Q: What surface does this minibinder cover on its target, large ribosomal subunit protein uL18?

Target sequence: MARKGREQMRKIRHKRVRKGVAGTAERPRLCVYRSLRHIIVQAIDDDAGVTLAYASSLEEDVNGGGAVIGAKEIGKRIAERLKEKGITQVVFDRGGYRYAGRVAALANSAREGGLQF

Starting binder sequence: SLKRFIKETRADIRRYREILRRAEEKKGEREYDRFFKGGHVKMVRLMLKISEEELEEFEAALAAQQ

A model of the two together, with the target as the first chain:
Amino acid sequence: MARKGREQMRKIRHKRVRKGVAGTAERPRLCVYRSLRHIIVQAIDDDAGVTLAYASSLEEDVNGGGAVIGAKEIGKRIAERLKEKGITQVVFDRGGYRYAGRVAALANSAREGGLQF
Amino acid sequence: SLKRFIKETRADIRRYREILRRAEEKKGEREYDRFFKGGHVKMVRLMLKISEEELEEFEAALAAQQ
Repeated sequence: MARKGREQMRKIRHKRVRKGVAGTAERPRLCVYRSLRHIIVQAIDDDAGVTLAYASSLEEDVNGGGAVIGAKEIGKRIAERLKEKGITQVVFDRGGYRYAGRVAALANSAREGGLQF
Repeated sequence: SLKRFIKETRADIRRYREILRRAEEKKGEREYDRFFKGGHVKMVRLMLKISEEELEEFEAALAAQQ
């Protein structure tokens, strides 16, 4: 049979309902939030329900605020903070944003900082 | 441009409101508890408030441009 079985289709439907991307302690979910002037990222362990690391344009010394330059700094900071905890693998959750502009700058900077996703 | 920022901010506000609506529908479920303990819903509420304030500022600025 070329079609997937009932169990596999059930797993696919379940994943779609949950939006497909859950974080763990070993591979947390990078969740991005933005407004016109700010960008924020959390690394979330969805199984434990805790934030493992956080970075935002609201922090001191983030040049450029929530713009592209600030997003690059935020990507660098979240990568550094996760690596200090021994974490290098993440799941990137775009949160419905297009992968462009500030979101892309954050993601690229996080990869340059050593995160794998 | 101001019009593009307003359009994108309105879209973000709609998305944040939908996330919060779904979280309330699932209150008391295991998935809901994870959302609250993980800080996700709290951060969405913050960004919604910030986005609404920014929208008001930029709608007023657009109206002033004549």

A: Its three helices lie across the target's β-sheet, around Tyr33, Ile40 and Gln42, and reach the loop carrying Ser35, Leu36 and Arg37. The structures and binding effects described here all come from prediction, with nothing measured. Each design is compared with the parent, the best design up to that point.

Q: The binder's Phe5 rests on target Leu36, and Tyr16 hydrogen-bonds to target Tyr97 and the Arg34 backbone. What does Phe5Leu/Tyr16Leu do?

A: The modelled interaction gets weaker, and no reliable pose emerges. Leucine cannot make tyrosine's side-chain hydrogen bonds, a plausible cost, though either substitution could be responsible.

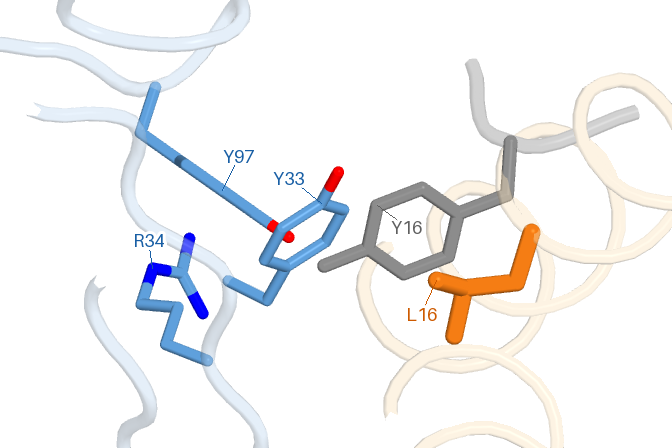
Tyr16Leu near target Tyr33, Arg34 and Tyr97, with the old side chain gray, the new one orange and target residues blue. Here and below, any dashes link polar atoms that lie close in one sampled model; the description keeps to bonds found in a majority of the models.

Q: And Met43Trp/Glu57Asp? Met43 lies against target Tyr33, Ile40 and Gln42, while Glu57 forms a salt bridge with target Arg37.

A: The calculation strongly disfavors it and cannot place the binder with confidence. Tryptophan may be too bulky against the sheet, and aspartate too short for the bridge.

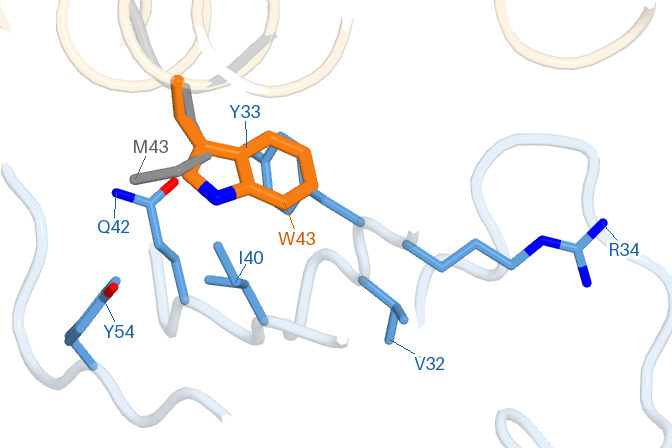
Met43Trp laid onto the parent's pose, near target Tyr33, Ile40 and Gln42.

Q: Binder Arg34 pairs with target Asp47, and binder Met47 touches target Tyr33, Arg34, Ser35 and Ile40. How does Arg34Lys/Met47Ile fare?

A: Predicted binding is about unchanged, so the parent stays. Isoleucine keeps methionine's neighbors, suggesting that another hydrophobic shape can serve there. Lysine finds no lasting partner, and binder Gly38 loses its backbone bonds, but new contacts with target Gln42, Ile44 and Leu58 may compensate.

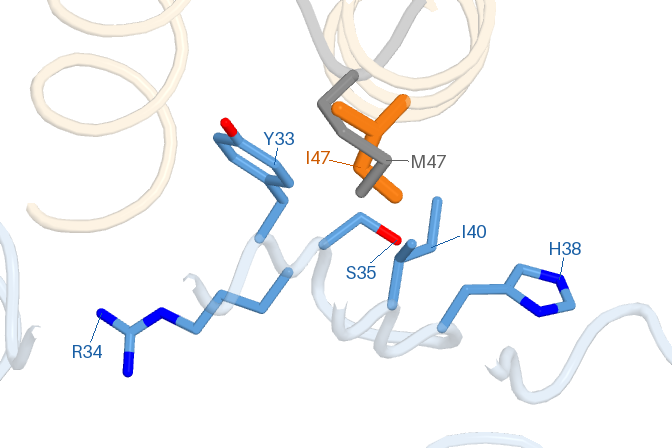
Met47Ile beside target Tyr33, Arg34, Ser35 and Ile40.

Q: What about Val44Phe/Glu54Gln? Val44 touches target Tyr33, and Glu54 hydrogen-bonds to target Ser35 and the backbone of Leu36 and Arg37.

A: This is expected to be a much weaker binder, with no dependable pose. A carboxylate suits a loop offering backbone NH groups, and neutral glutamine may hold it less well. The phenylalanine could also crowd Tyr33.

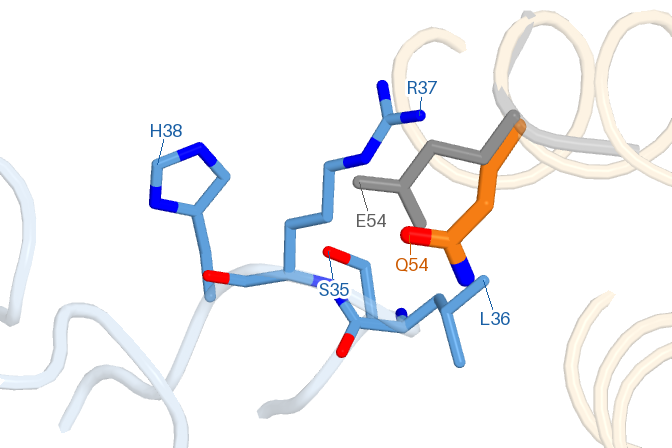
Glu54Gln laid onto the parent's pose, near target Ser35, Leu36 and Arg37.

Q: Binder Glu8 only grazes target Arg34, while the binder's own Arg34 bridges to target Asp47. What happens with Glu8Asp/Arg34Asp?

A: It is disfavored by the calculation, and the binder's placement is uncertain. The charge reversal probably sets an acid against target Asp46 and Asp47, although its effect is not isolated.

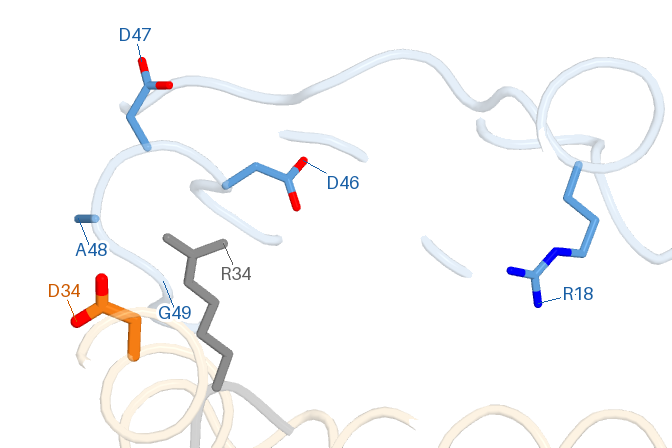
Binder Arg34Asp near target Arg18, Asp46 and Asp47.

Q: In Phe5Asn/His40Met, the old phenylalanine touches target Leu36, and the histidine packs against and hydrogen-bonds to target Tyr33. What is the result?

A: The modelled interaction gets stronger, and this design becomes the parent. Asn5 still touches Leu36, Met40 lies against Tyr33 without the hydrogen bond, and binder Met47 now reaches target His38. Flexible methionine may fit the sheet better, but the credit belongs to the pair.

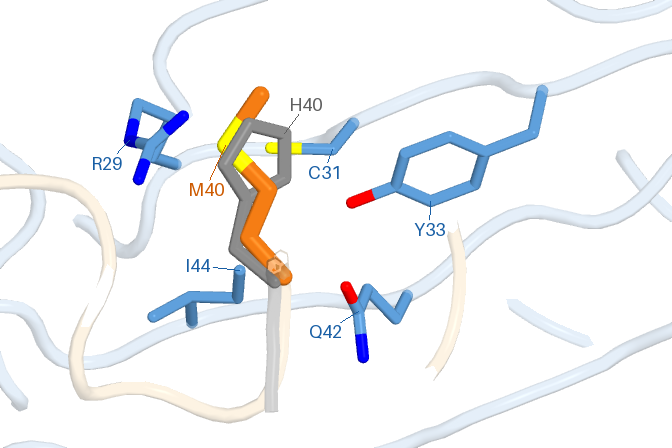
His40Met among target Arg29, Tyr33, Gln42 and Ile44.

Q: Asp12 has a salt bridge to target Arg34, and Gly38 a backbone hydrogen bond to target Thr51. How does Asp12Leu/Gly38Ala compare?

A: The calculation favors it, and both substitutions carry forward. Leu12 meets target Ser35. Ala38 keeps the Thr51 bond, bonds through its backbone to target Gln42 and Gly49, and nestles against Gly49. Binder Met40 moves from target Tyr33 to Arg29 and Ile44. Closer packing may outweigh the lost salt bridge, and alanine may steady the helix end.

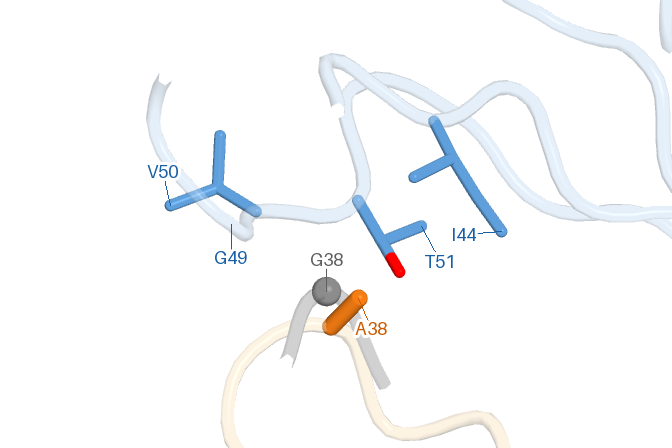
Gly38Ala beside target Gly49, Val50 and Thr51.

Q: Met43 now contacts target Tyr33, Ile40, Gln42 and Tyr54. What does Met43Thr do?

A: A stronger binder is expected, and it becomes the parent. Threonine retains Tyr33 and Ile40, gives up Tyr54, and hydrogen-bonds to Gln42, which loses its bond to binder Ala38. Binder Tyr16 also settles against target Arg34. A compact side chain with both a methyl and a hydroxyl seems to suit this partly polar patch.

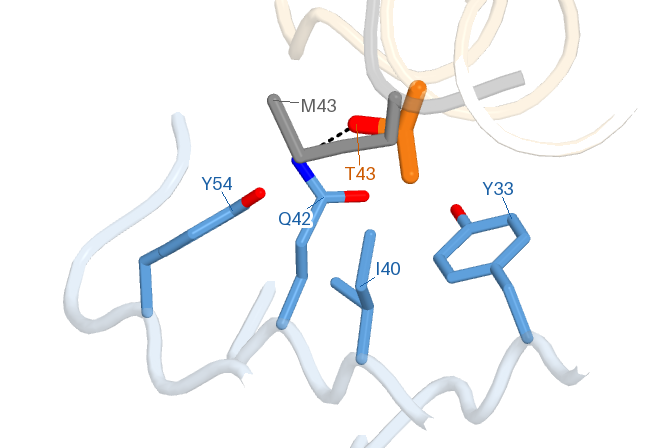
Met43Thr with target Tyr33, Ile40, Gln42 and Tyr54.

Q: Glu18 has no regular target partner, and Gly39, in a binder loop, just brushes target Gln42. What of Glu18Arg/Gly39Ala?

A: The modelled interaction weakens. Arg18 finds no partner either. The Ala39 backbone bonds to Gln42, but binder Ala38 and Arg34 lose their bonds to the backbone of target Gly49 and Asp46, respectively. The loop may fit less well without glycine.

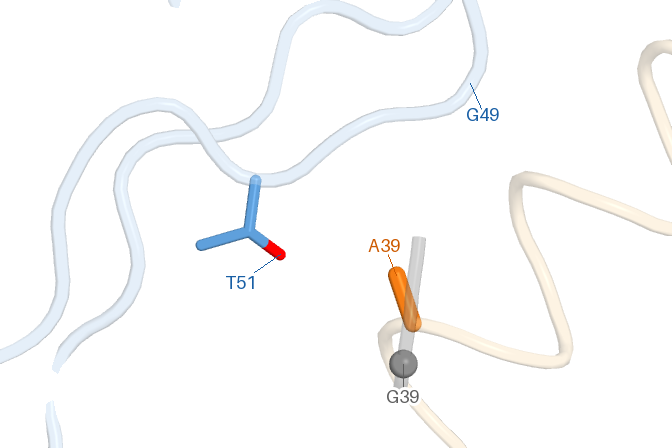
Gly39Ala near target Gly49 and Thr51.

Q: And Gly39Ala alone, at that same light contact with Gln42?

A: It too is disfavored by the calculation. Ala39 bonds to Gln42 and touches target Ile44, but the binder shifts and the same bonds to Gly49 and Asp46 disappear. This substitution is therefore enough to cause a predicted loss, perhaps because the turn needs backbone angles that glycine adopts more easily.

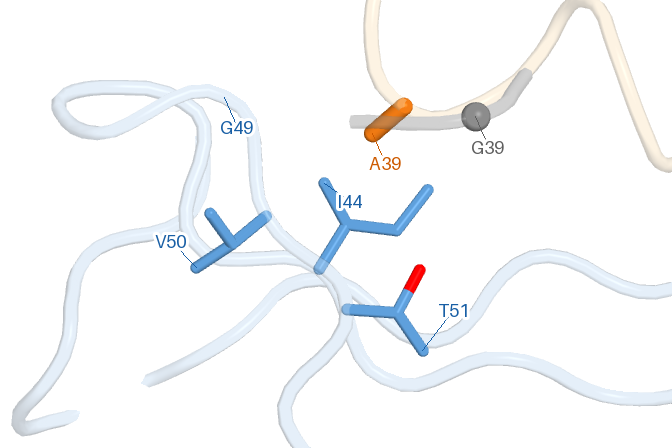
Gly39Ala near target Ile44, Gly49, Val50 and Thr51.

Q: Arg15 leans on target Tyr97, and Glu57 pairs with target Arg37. How does Arg15Val/Glu57Gln do?

A: It is expected to be a weaker binder. Valine makes no consistent contact, while glutamine keeps a hydrogen bond to Arg37 without the charge pairing. Lost reach, lost charge or both could explain it.

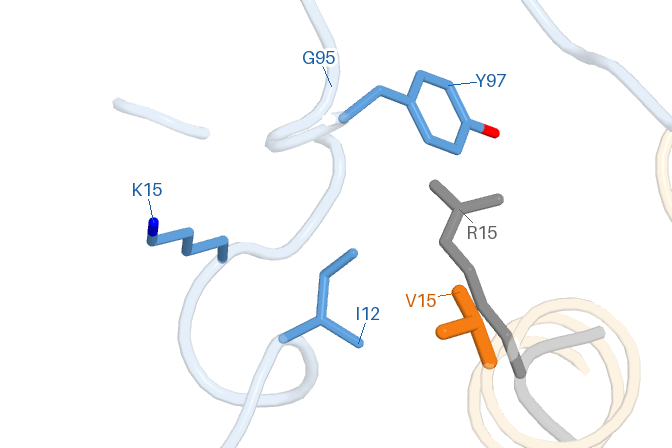
Arg15Val near target Lys15, Gly95 and Tyr97.

Q: What if Glu57, the partner of target Arg37, undergoes Glu57Asp by itself?

A: The modelled interaction gets far weaker. Aspartate loses the bridge and only skims target Leu36, the pose moves, and distant bonds to target Asp46 and Gly49 break. Since the charge is unchanged, length appears to matter. This may also account for much of the Met43Trp/Glu57Asp result.

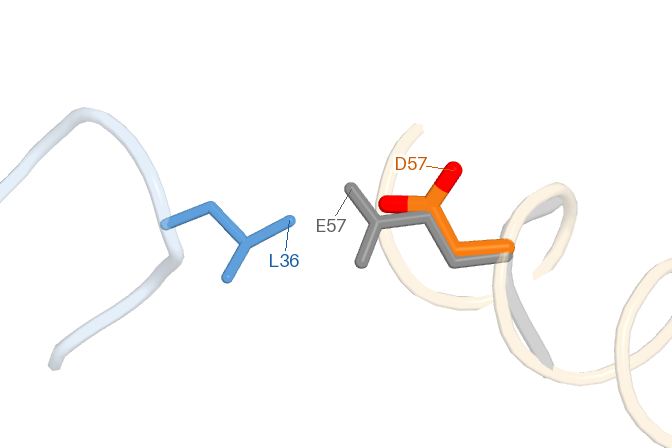
Glu57Asp near target Leu36, with the parent laid onto the new pose.

Q: Arg21 makes no stable target contact, and Glu54 hydrogen-bonds to the target's Ser35 to Arg37 loop. What follows from Arg21Leu/Glu54Ala?

A: It is heavily disfavored by the calculation, with no trustworthy pose. Alanine has no side-chain acceptor for the loop. As with glutamine here, the missing carboxylate is the likely cause, though each design carries a second substitution.

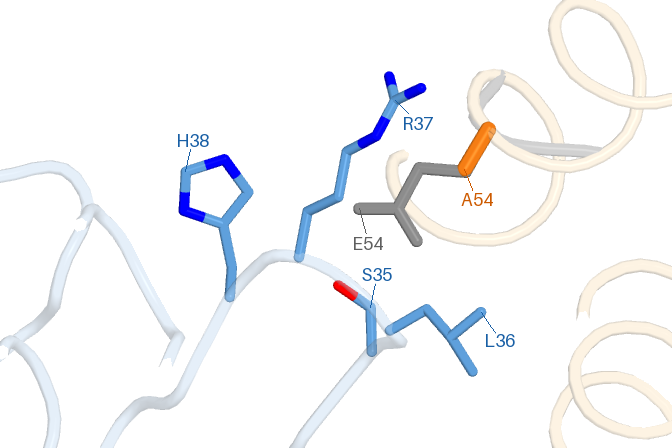
Glu54Ala laid onto the parent's pose, near target Ser35, Leu36 and Arg37.

Q: Ile19 lightly touches target Tyr97, and Ser51 lightly touches target Ser35. How does Ile19Phe/Ser51Tyr turn out?

A: The prediction is a weaker binder. Phe19 finds no firm contact. Tyr51 lies against target Arg34 and Ser35 and bonds to the Arg34 backbone, but the pose shifts, binder Tyr16 loses its bond to that backbone, and binder Asn5 and Leu12 lose contacts. The added bulk may displace the first helix.

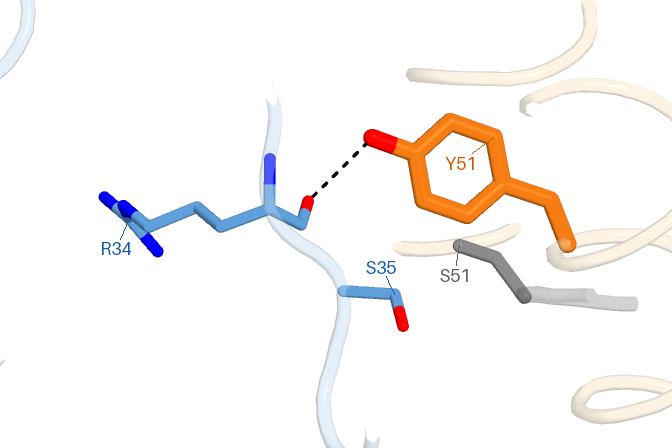
Ser51Tyr beside target Arg34 and Ser35.

Q: Ala38 sits against target Gly49 and Val50, with backbone bonds to Gly49 and Thr51, and Glu57 bridges to target Arg37. What about Ala38Glu/Glu57Leu?

A: The modelled interaction becomes much weaker. Glu38 holds none of alanine's contacts, and Leu57 scarcely reaches Arg37. Glutamate is probably too large and charged for so close an approach, and leucine cannot form a salt bridge.

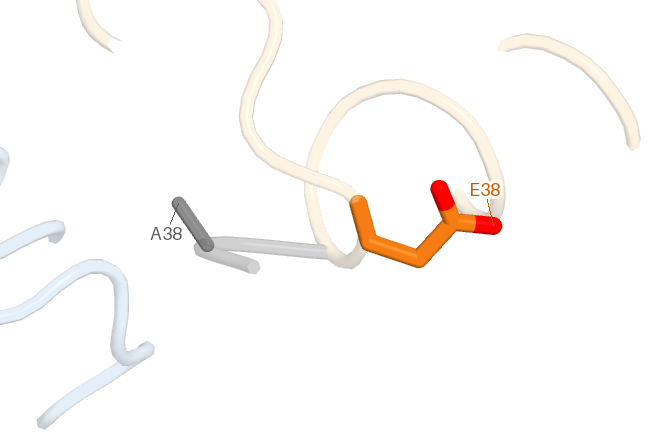
Ala38Glu with the parent laid onto the new pose, where no target residue is near enough to be drawn.

Q: Gly39 brushes target Gln42, and Met40 packs against target Arg29 and Ile44. What does Gly39Ala/Met40Tyr give?

A: The calculation strongly disfavors it. Tyr40 contacts target Tyr33 instead, Ala39 makes only glancing contacts, and the bonds to target Gly49 and Asp46 are again lost. The drop exceeds that of Gly39Ala alone, suggesting that the rigid ring adds a cost in this setting.

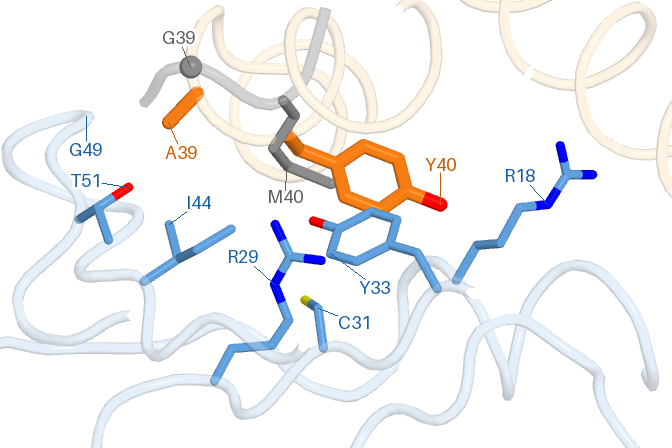
Gly39Ala/Met40Tyr near target Arg29, Tyr33, Ile44 and Gly49.

Q: Arg15 rests on target Tyr97, and Val44 on target Tyr33. How does Arg15Ser/Val44Leu fare?

A: Weaker binding is expected. Leucine still touches Tyr33, but serine loses Tyr97, and binder Tyr16 and Ala38 pack less against the target. Like valine, serine may be too short at position 15, although neither is tested alone.

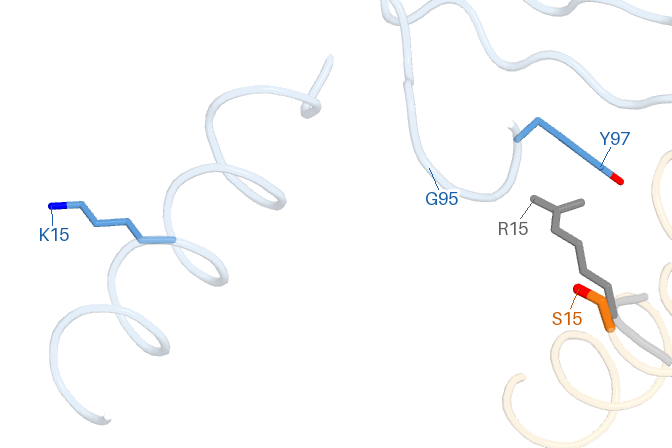
Arg15Ser near target Lys15, Gly95 and Tyr97.

Q: Which design is best overall?

A: The one carrying Phe5Asn/Asp12Leu/Gly38Ala/His40Met/Met43Thr. It is expected to be a far stronger binder than the starting design, and its interface is predicted with confidence.

Final binder sequence: SLKRNIKETRALIRRYREILRRAEEKKGEREYDRFFKAGMVKTVRLMLKISEEELEEFEAALAAQQ

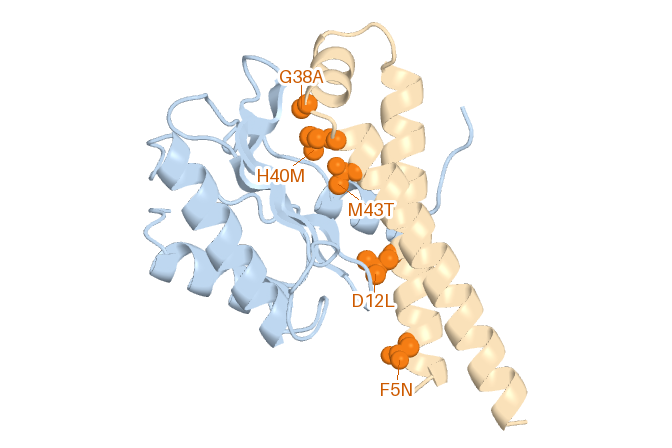
The final complex, with the target pale blue, the binder pale orange and side chains that differ from the start as orange spheres.

Q: What does this target want from a binder?

A: At the target's Ser35 to Arg37 loop, the predictions favor glutamates at binder positions 54 and 57, one accepting hydrogen bonds and the other long enough to pair with Arg37. Across the sheet, they favor modest hydrophobic side chains, Met40, Val44 and methionine or isoleucine at 47, with Thr43 bonding to target Gln42. Beside target Gly49 and Thr51, they favor a small Ala38 followed by Gly39. On the first helix, the preferred design has Leu12 against target Arg34 and Ser35, a long Arg15 reaching target Tyr97, and Tyr16 bonding to the target's Arg34 backbone.

The predictions argue most directly against aspartate at 57 and alanine at 39. Paired substitutions also suggest avoiding loss of either glutamate's charge, acids at binder positions 34 and 38, short side chains at 15, and large aromatic rings at 40, 43, 44 and 51.